Biochemist: A phenylalanine sits among the helices of this site on our target, an Hpt domain-containing protein from an uncultured Eubacterium species.

The target sequence is MQIKEFYGVIGSDYQKVFARLCSNAIITKFVKAFLQDESYCNFISEYKKGNLEDAFRAVHMFKGLCLNLGFENLSQSSIEITKALRGGKNDVTPQMIEKLTKDYNFVVENIKNIDD

The starting nanobody is QVQLVESGGGLVQPGGSLRLSCAASGFTFRDYAMSWVRQAPGEGFEWVSSISYSGVTVDGDSAKGRFTTSRDDAKNTLYLQMSNLQPEDTGVYYCATGENWVGPGEYLSWGQGTQVTVSS

Computed backbone of the complex, before any changes:
Amino acid sequence: MQIKEFYGVIGSDYQKVFARLCSNAIITKFVKAFLQDESYCNFISEYKKGNLEDAFRAVHMFKGLCLNLGFENLSQSSIEITKALRGGKNDVTPQMIEKLTKDYNFVVENIKNIDD
Amino acid sequence: QVQLVESGGGLVQPGGSLRLSCAASGFTFRDYAMSWVRQAPGEGFEWVSSISYSGVTVDGDSAKGRFTTSRDDAKNTLYLQMSNLQPEDTGVYYCATGENWVGPGEYLSWGQGTQVTVSS
């Protein structure tokens, strides 16, 4: 599928992203590079270890990447976790992790269907 | 406060190579994405490349296959290795940082730039 169709499938506003990046080719490069980003996996790993400061750093960066790429649902689930960890607290619930992981996997799975 | 200082620019013949450096201070460098941006005389800014905090790079079309962006978090330094330089690559090269920013757009801080001149 083409990059515009991808944004439609994940329920995100392609025109907002295009207005900022001004190139289908640039958008596609960054969306495909998302598959190489380690911040999601780093968040999961550090959170499981109880390293809440490192977990916050990872999910905060992940949130920024998702906002930059316009992944609206995944941005929202990462924002909720970022807020729950801000300031050294841990208000994260298992349901919040489950939602993040579901939203992440949906985006990743659909990126693999984008034509070169 | 936040300081970004580019270096390594100069005069080079077409086909030549340069390595640009950007020394960063005043923030936790390892936590930020970094970008290279350039400006030819009388033109707007052109995004060259970005590198995530974890070392994932995305290159603009002008950089494709010729430029390599890397970072050394222990030295708080961003690098741009340029090869096969052409006259079109002439310009001022800036490093920039933003909170989790990737690609062209809004930057929190810029360096002063370093001049690259490719002269036939």
């Amino acid at each position: 599928m083409q990059i515009k169709e991808f944004y439609g499938v994940i329920g995100s506003d392609y025109q907002k992203v295009f207005a900022r990046l001004c190139s289908n080719a640039i958008i596609t490069k960054f969306v495909k590079a998302f598959l190489q980003d380690e911040s999601y996996c780093n968040f999961i790993s550090e959170y499981k270890k109880g390293n809440l400061e490192d977990a916050f750093r990872a999910v905060h960066m992940f949130k920024g990447l998702c906002l930059n790429l316009g992944f609206e649902n995944l941005s929202q689930s990462s924002i909720e976790i970022t807020k729950a960890l801000r300031g050294g607290k841990n208000d994260v619930t298992p349901q919040m992790i489950e939602k993040l992981t579901k939203d992440y996997n949906f985006v990743v799975e659909n990126i693999k269907n984008i034509d070169d | 406060q936040v300081q970004l200082v580019e270096s390594g620019g100069g005069l080079v013949q077409p086909g030549g190579s340069l390595r640009l450096s950007c020394a960063a201070s005043g923030f936790t460098f390892r936590d930020y994405a970094m970008s290279w941006v350039r400006q030819a005389p009388g033109e707007g800014f052109e995004w060259v490349s970005s590198i995530s905090y974890s070392g994932v790079t995305v290159d603009g079309d002008s950089a494709k296959g010729r430029f390599t962006t890397s970072r050394d978090d222990a030295k708080n330094t961003l690098y741009l290795q340029m090869s096969n330089l052409q006259p079109e690559d002439t310009g001022v090269y800036y490093c920039a940082t933003g909170e989790n920013w990737v690609g062209p757009g809004e930057y929190l801080s810029w360096g002063q730039g370093t001049q690259v001149t490719v002269s036939s």

How do they meet?

Structural biologist: The complexes are modelled and the binding outcomes predicted from them, so neither is measured. With each chain numbered sequentially, that phenylalanine is target F30, and binder W47, S50, V58 and V102 rest against it.

Biochemist: What comes of V to L at position 56 in CDR2, with G to R at position 103 in CDR3?

Structural biologist: The predicted effect is strongly negative. In the incumbent, our best design so far, V56 lies against target Q36 and G103 grazes target F30. Larger side chains may crowd these spots, but the candidate cannot be placed reliably, so its contacts are unknown.

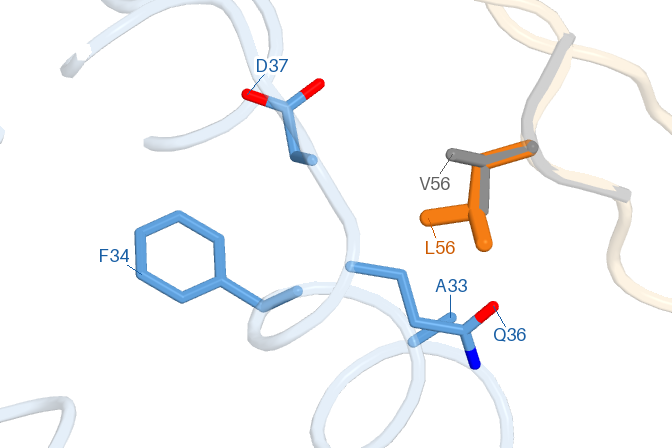
V to L at position 56, overlaid on the incumbent's pose near target Q36, with the old side chain gray, the new orange and target residues blue. Only one of the repeated predictions is pictured each time, with dashes for its possible hydrogen bonds; the text follows the consensus of the predictions, so the two can differ.

Biochemist: And N to H at position 100 with P to F at position 104, both in CDR3?

Structural biologist: Predicted binding is essentially unchanged, so the incumbent stays. N100 hydrogen-bonds through its backbone to target N68; H100 also bonds to N68 and leans on it and target G64. Position 104 trades target I26 for L21, one hydrophobic contact for another.

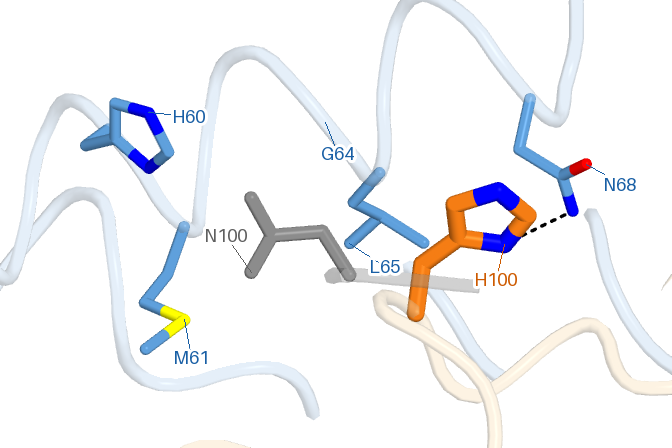
N to H at position 100, beside target G64 and N68.

Biochemist: What about E to D at position 99 and V to L at position 102, in the same loop?

Structural biologist: This candidate is predicted to bind more weakly. E99 has no lasting target contact, while V102 meets target F30. Leucine may fit there less well, though no dependable pose shows it.

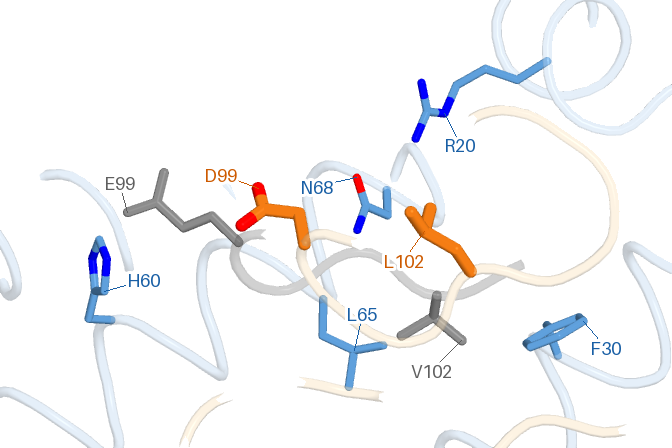
V to L at position 102 and E to D at position 99, with target F30 and N68.

Biochemist: Suppose E to D at position 99 accompanies D to Y at position 31, in CDR1?

Structural biologist: The predicted effect is negative. D31 lies against target R57 and M61 and forms a salt bridge with the arginine. The new arrangement is uncertain, but tyrosine cannot supply that negative charge.

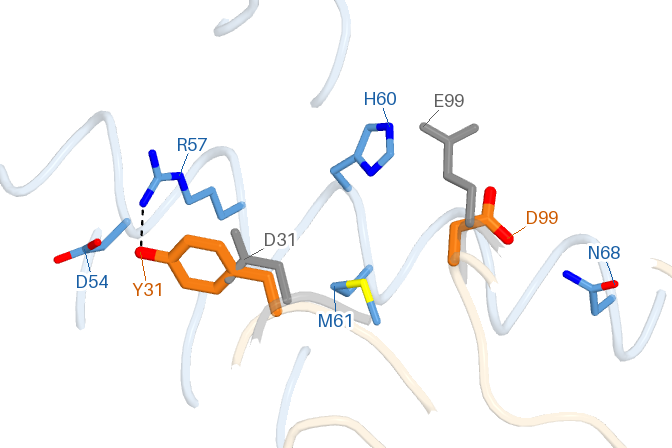
D to Y at position 31 and E to D at position 99, with target R57 and M61.

Biochemist: And D to S at position 31 with D to Y at position 59, in CDR2?

Structural biologist: Binding is predicted to be much weaker. Serine also gives up the charge facing target R57. D59 bonds to target K29 through its backbone, which tyrosine could in principle preserve, but the pose is unresolved.

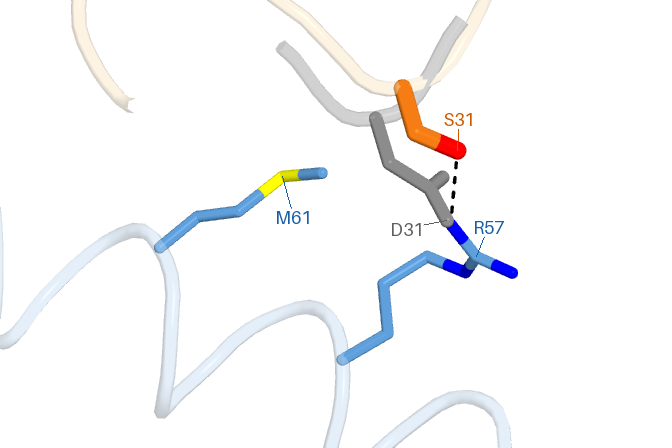
D to S at position 31, beside target R57 and M61.

Biochemist: How about V to A at position 58, in CDR2, with V to Y at position 102?

Structural biologist: Here the predicted effect is strongly negative. Both valines touch target F30, and V58 also meets target K29. Without a reliable pose, I can only suggest that alanine leaves a gap or tyrosine is too bulky.

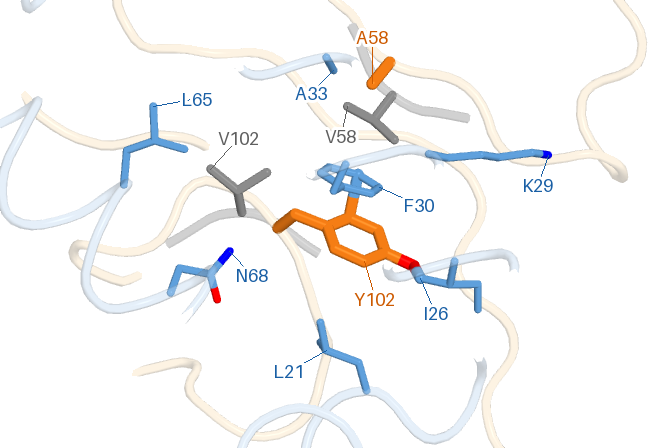
V to Y at position 102 and V to A at position 58, around target K29 and F30.

Biochemist: What of D to S at position 31 with V to I at position 56?

Structural biologist: That pair is predicted to bind far more weakly. The salt bridge to target R57 is again impossible, and isoleucine adds bulk where valine meets target Q36. Either could matter.

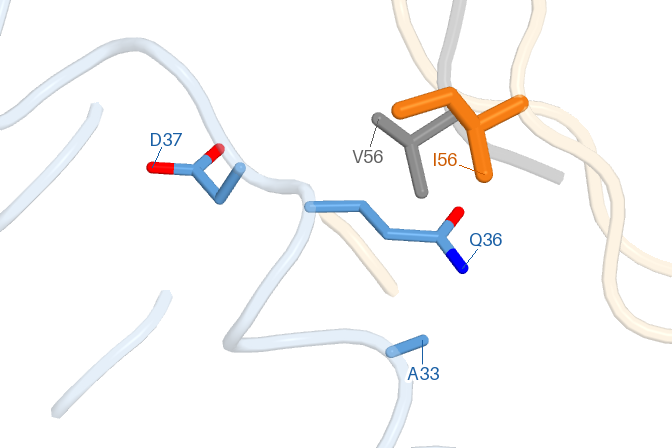
V to I at position 56, near target Q36 and D37.

Biochemist: And E to D at position 99 with N to P at position 100?

Structural biologist: The predicted effect is large and negative. Proline restricts the backbone and lacks an amide hydrogen, so it may disturb the loop where N100 bonds to target N68.

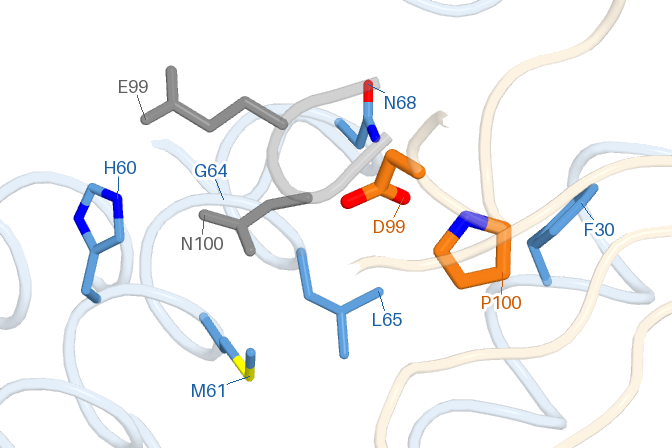
N to P at position 100 and E to D at position 99, overlaid on the incumbent's pose near target N68.

Biochemist: What if N to H at position 100 comes with P to R at position 104?

Structural biologist: Much weaker binding is predicted. H100 with F104 is neutral, so the difference points to arginine. Its placement is uncertain, but a charge probably suits the greasy patch at target I26, where P104 rests, poorly.

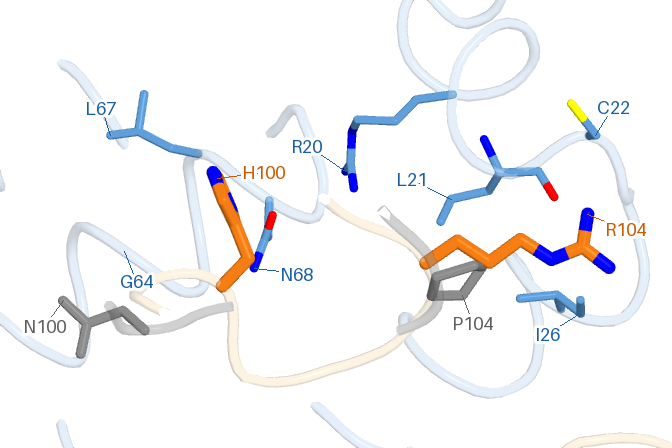
N to H at position 100 and P to R at position 104, overlaid on the incumbent's pose near target I26 and N68.

Biochemist: And E to I at position 99 with P to Y at position 104?

Structural biologist: The predicted effect is negative. Tyrosine could bring a hydroxyl toward target I26, and isoleucine removes a charge, but no trustworthy contacts explain the result.

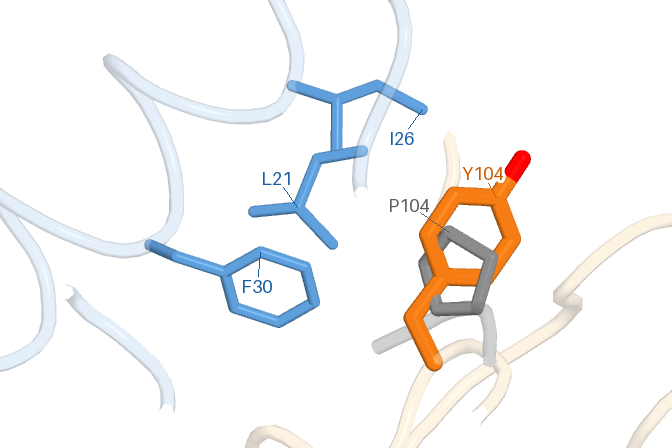
P to Y at position 104, with target L21, I26 and F30.

Biochemist: How does V to I at position 56 fare with N to S at position 100?

Structural biologist: It is predicted to bind more weakly. The original residues meet target Q36 and N68, respectively. Even these conservative replacements may upset the fit, though where they settle is unclear.

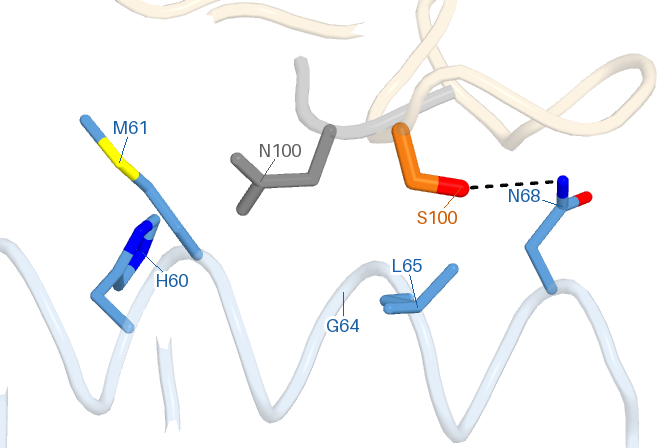
N to S at position 100, near target G64 and N68.

Biochemist: Within CDR2, what about S to D at position 50 and Y to S at position 53?

Structural biologist: The predicted effect is sharply negative. S50 touches target F30, an unlikely partner for a charge. Y53 lies against target S39 and M61 and hydrogen-bonds to target N42, a span serine probably cannot cover.

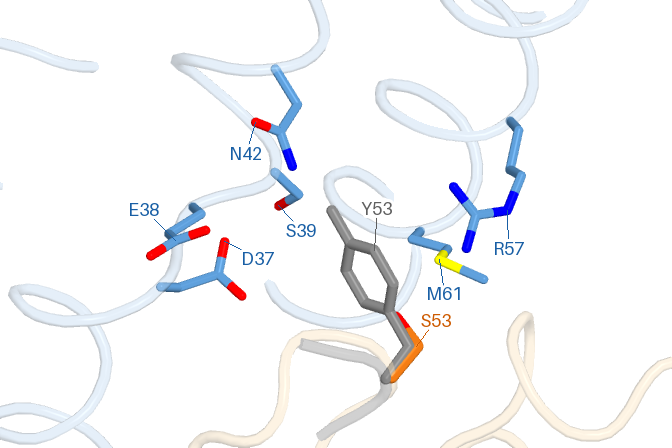
Y to S at position 53, overlaid on the incumbent's pose near target S39, N42 and M61.

Biochemist: And Y to G at position 32, in CDR1, with V to G at position 56?

Structural biologist: This one is predicted to bind far more weakly. Y32 only brushes target M61, while V56 rests on target Q36. Glycines remove both side chains and may loosen the loops.

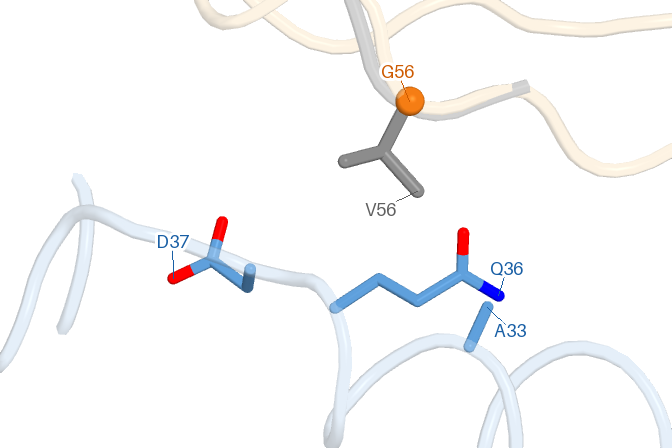
V to G at position 56, overlaid on the incumbent's pose near target Q36.

Biochemist: What about Y to M at position 32 with G to T at position 103?

Structural biologist: The predicted effect is positive, and this becomes the incumbent. M32 makes no persistent target contact, but T103 nestles against target L21 and F30, where glycine only grazes F30. Binder P104 also gains target F30, and binder E106 forms a salt bridge with target R20. Threonine plausibly fills a small gap, although neither change is tested alone.

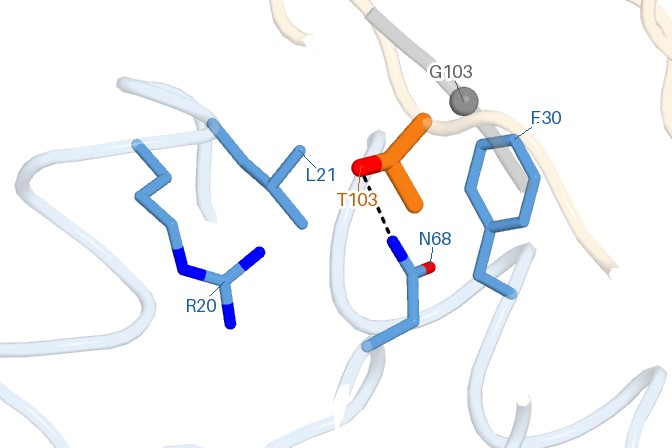
G to T at position 103, with target R20, L21 and F30.

Biochemist: Carrying M32 and T103, what of R to Y at position 30, in CDR1, with N to D at position 100?

Structural biologist: Predicted binding is much weaker. Binder R30 sits near the like-charged target R57, so replacing it might offer relief. However, N100 now lies against target G64, where a partly buried charge could cost more. The pose is too uncertain to tell.

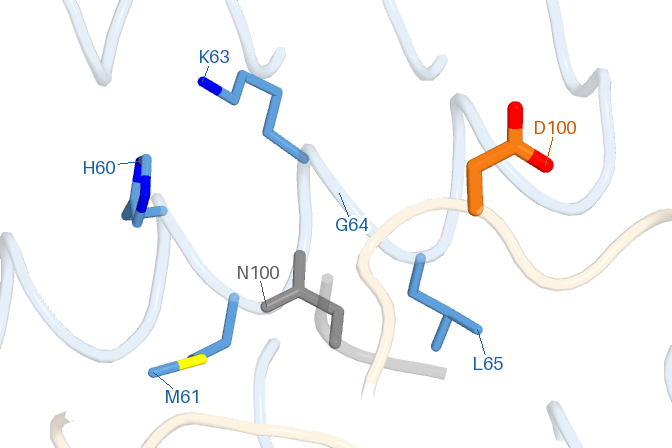
N to D at position 100, overlaid on the incumbent's pose near target G64.

Biochemist: And W to F at position 101 with P to T at position 104, in CDR3?

Structural biologist: The predicted effect is strongly negative. The incumbent's W101 covers target F30, A33 and L65 and bonds through its backbone to target N68, while P104 meets target I26 and F30. A smaller ring or a more polar neighbour may weaken this hydrophobic cluster.

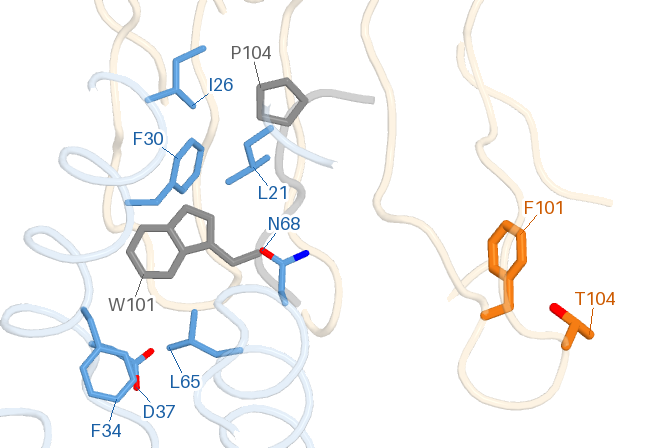
W to F at position 101 and P to T at position 104, overlaid on the incumbent's pose near target I26, F30 and L65.

Biochemist: What about N to L at position 100 with T to S at position 103?

Structural biologist: The candidate is predicted to bind far more weakly. Leucine removes a polar group beside target G64, and serine lacks a methyl that may help T103 meet target L21 and F30. Their shares cannot be separated.

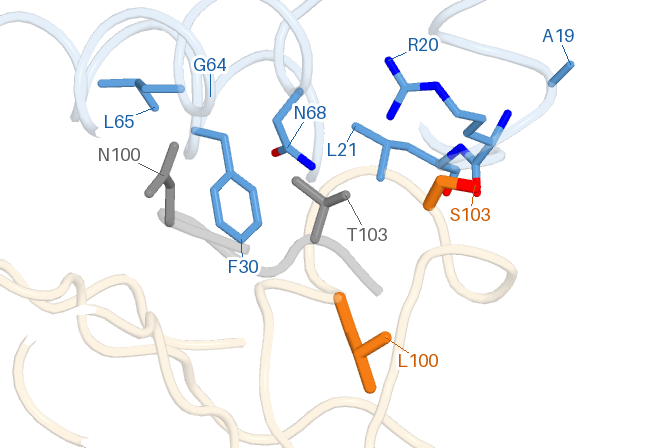
N to L at position 100 and T to S at position 103, overlaid on the incumbent's pose near target L21, F30 and G64.

Biochemist: And W to Y at position 101 with P to F at position 104?

Structural biologist: It is predicted to bind far more tightly and replaces the incumbent. Y101 keeps tryptophan's contacts with target F30, A33 and L65, and hydrogen-bonds to the backbone of target F30 and F34 instead of to N68. F104 adds target L21 to I26 and F30. Elsewhere, binder N100 bonds to target N68 and the G64 backbone, and binder S54 meets target E38. Binder W47, S50 and T103 lose target I26, F30 and L21, respectively. The hydroxyl and the broader hydrophobic cover may both help, but F104 appears earlier in a neutral pair, so it cannot simply take the credit.

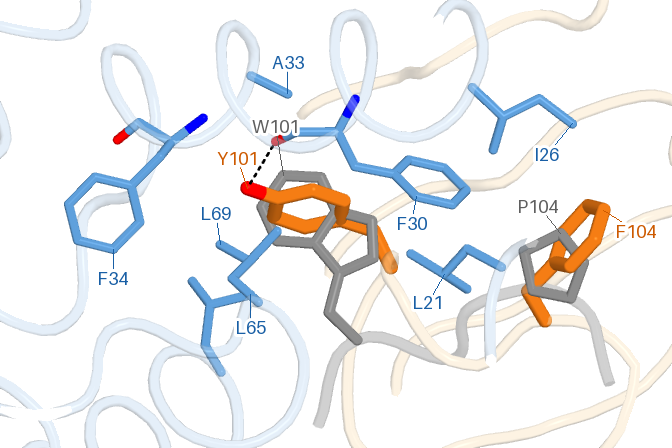
W to Y at position 101 and P to F at position 104, with target L21, I26, F30 and F34.

Biochemist: Which design is best overall?

Structural biologist: The one carrying M32, Y101, T103 and F104, which has a confidently modelled interface and is predicted to bind far more tightly than the start.

Its sequence is QVQLVESGGGLVQPGGSLRLSCAASGFTFRDMAMSWVRQAPGEGFEWVSSISYSGVTVDGDSAKGRFTTSRDDAKNTLYLQMSNLQPEDTGVYYCATGENYVTFGEYLSWGQGTQVTVSS

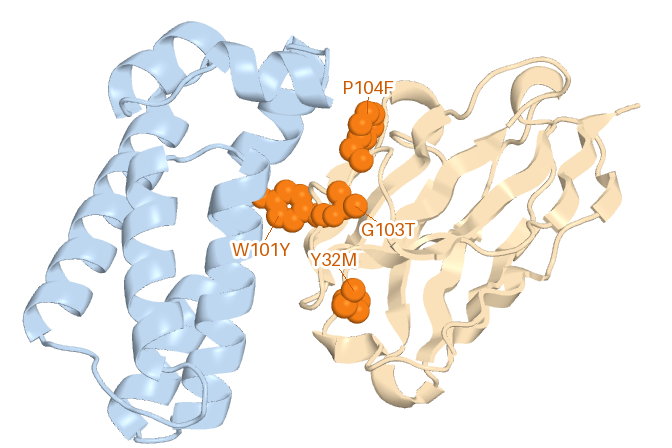
The final complex, with the target pale blue, the binder pale orange and the changed side chains as orange spheres.

Biochemist: So what does this target want?

Structural biologist: The predictions favor hydrophobic cover around target F30 and neighbouring L21 and I26, supplied by binder W47, V58, V102 and F104, with a hydrogen-bonding aromatic at 101 and a compact threonine at 103. Around that core, they favor D31 and D61 opposite target R57 and K29, Y53 reaching target N42, V56 against target Q36, and a neutral polar side chain at 100 facing target N68. With the caution that all changes come in pairs, they disfavor arginine at 103 or 104, extra bulk at 102, resizing V56, and losing the acid at 31.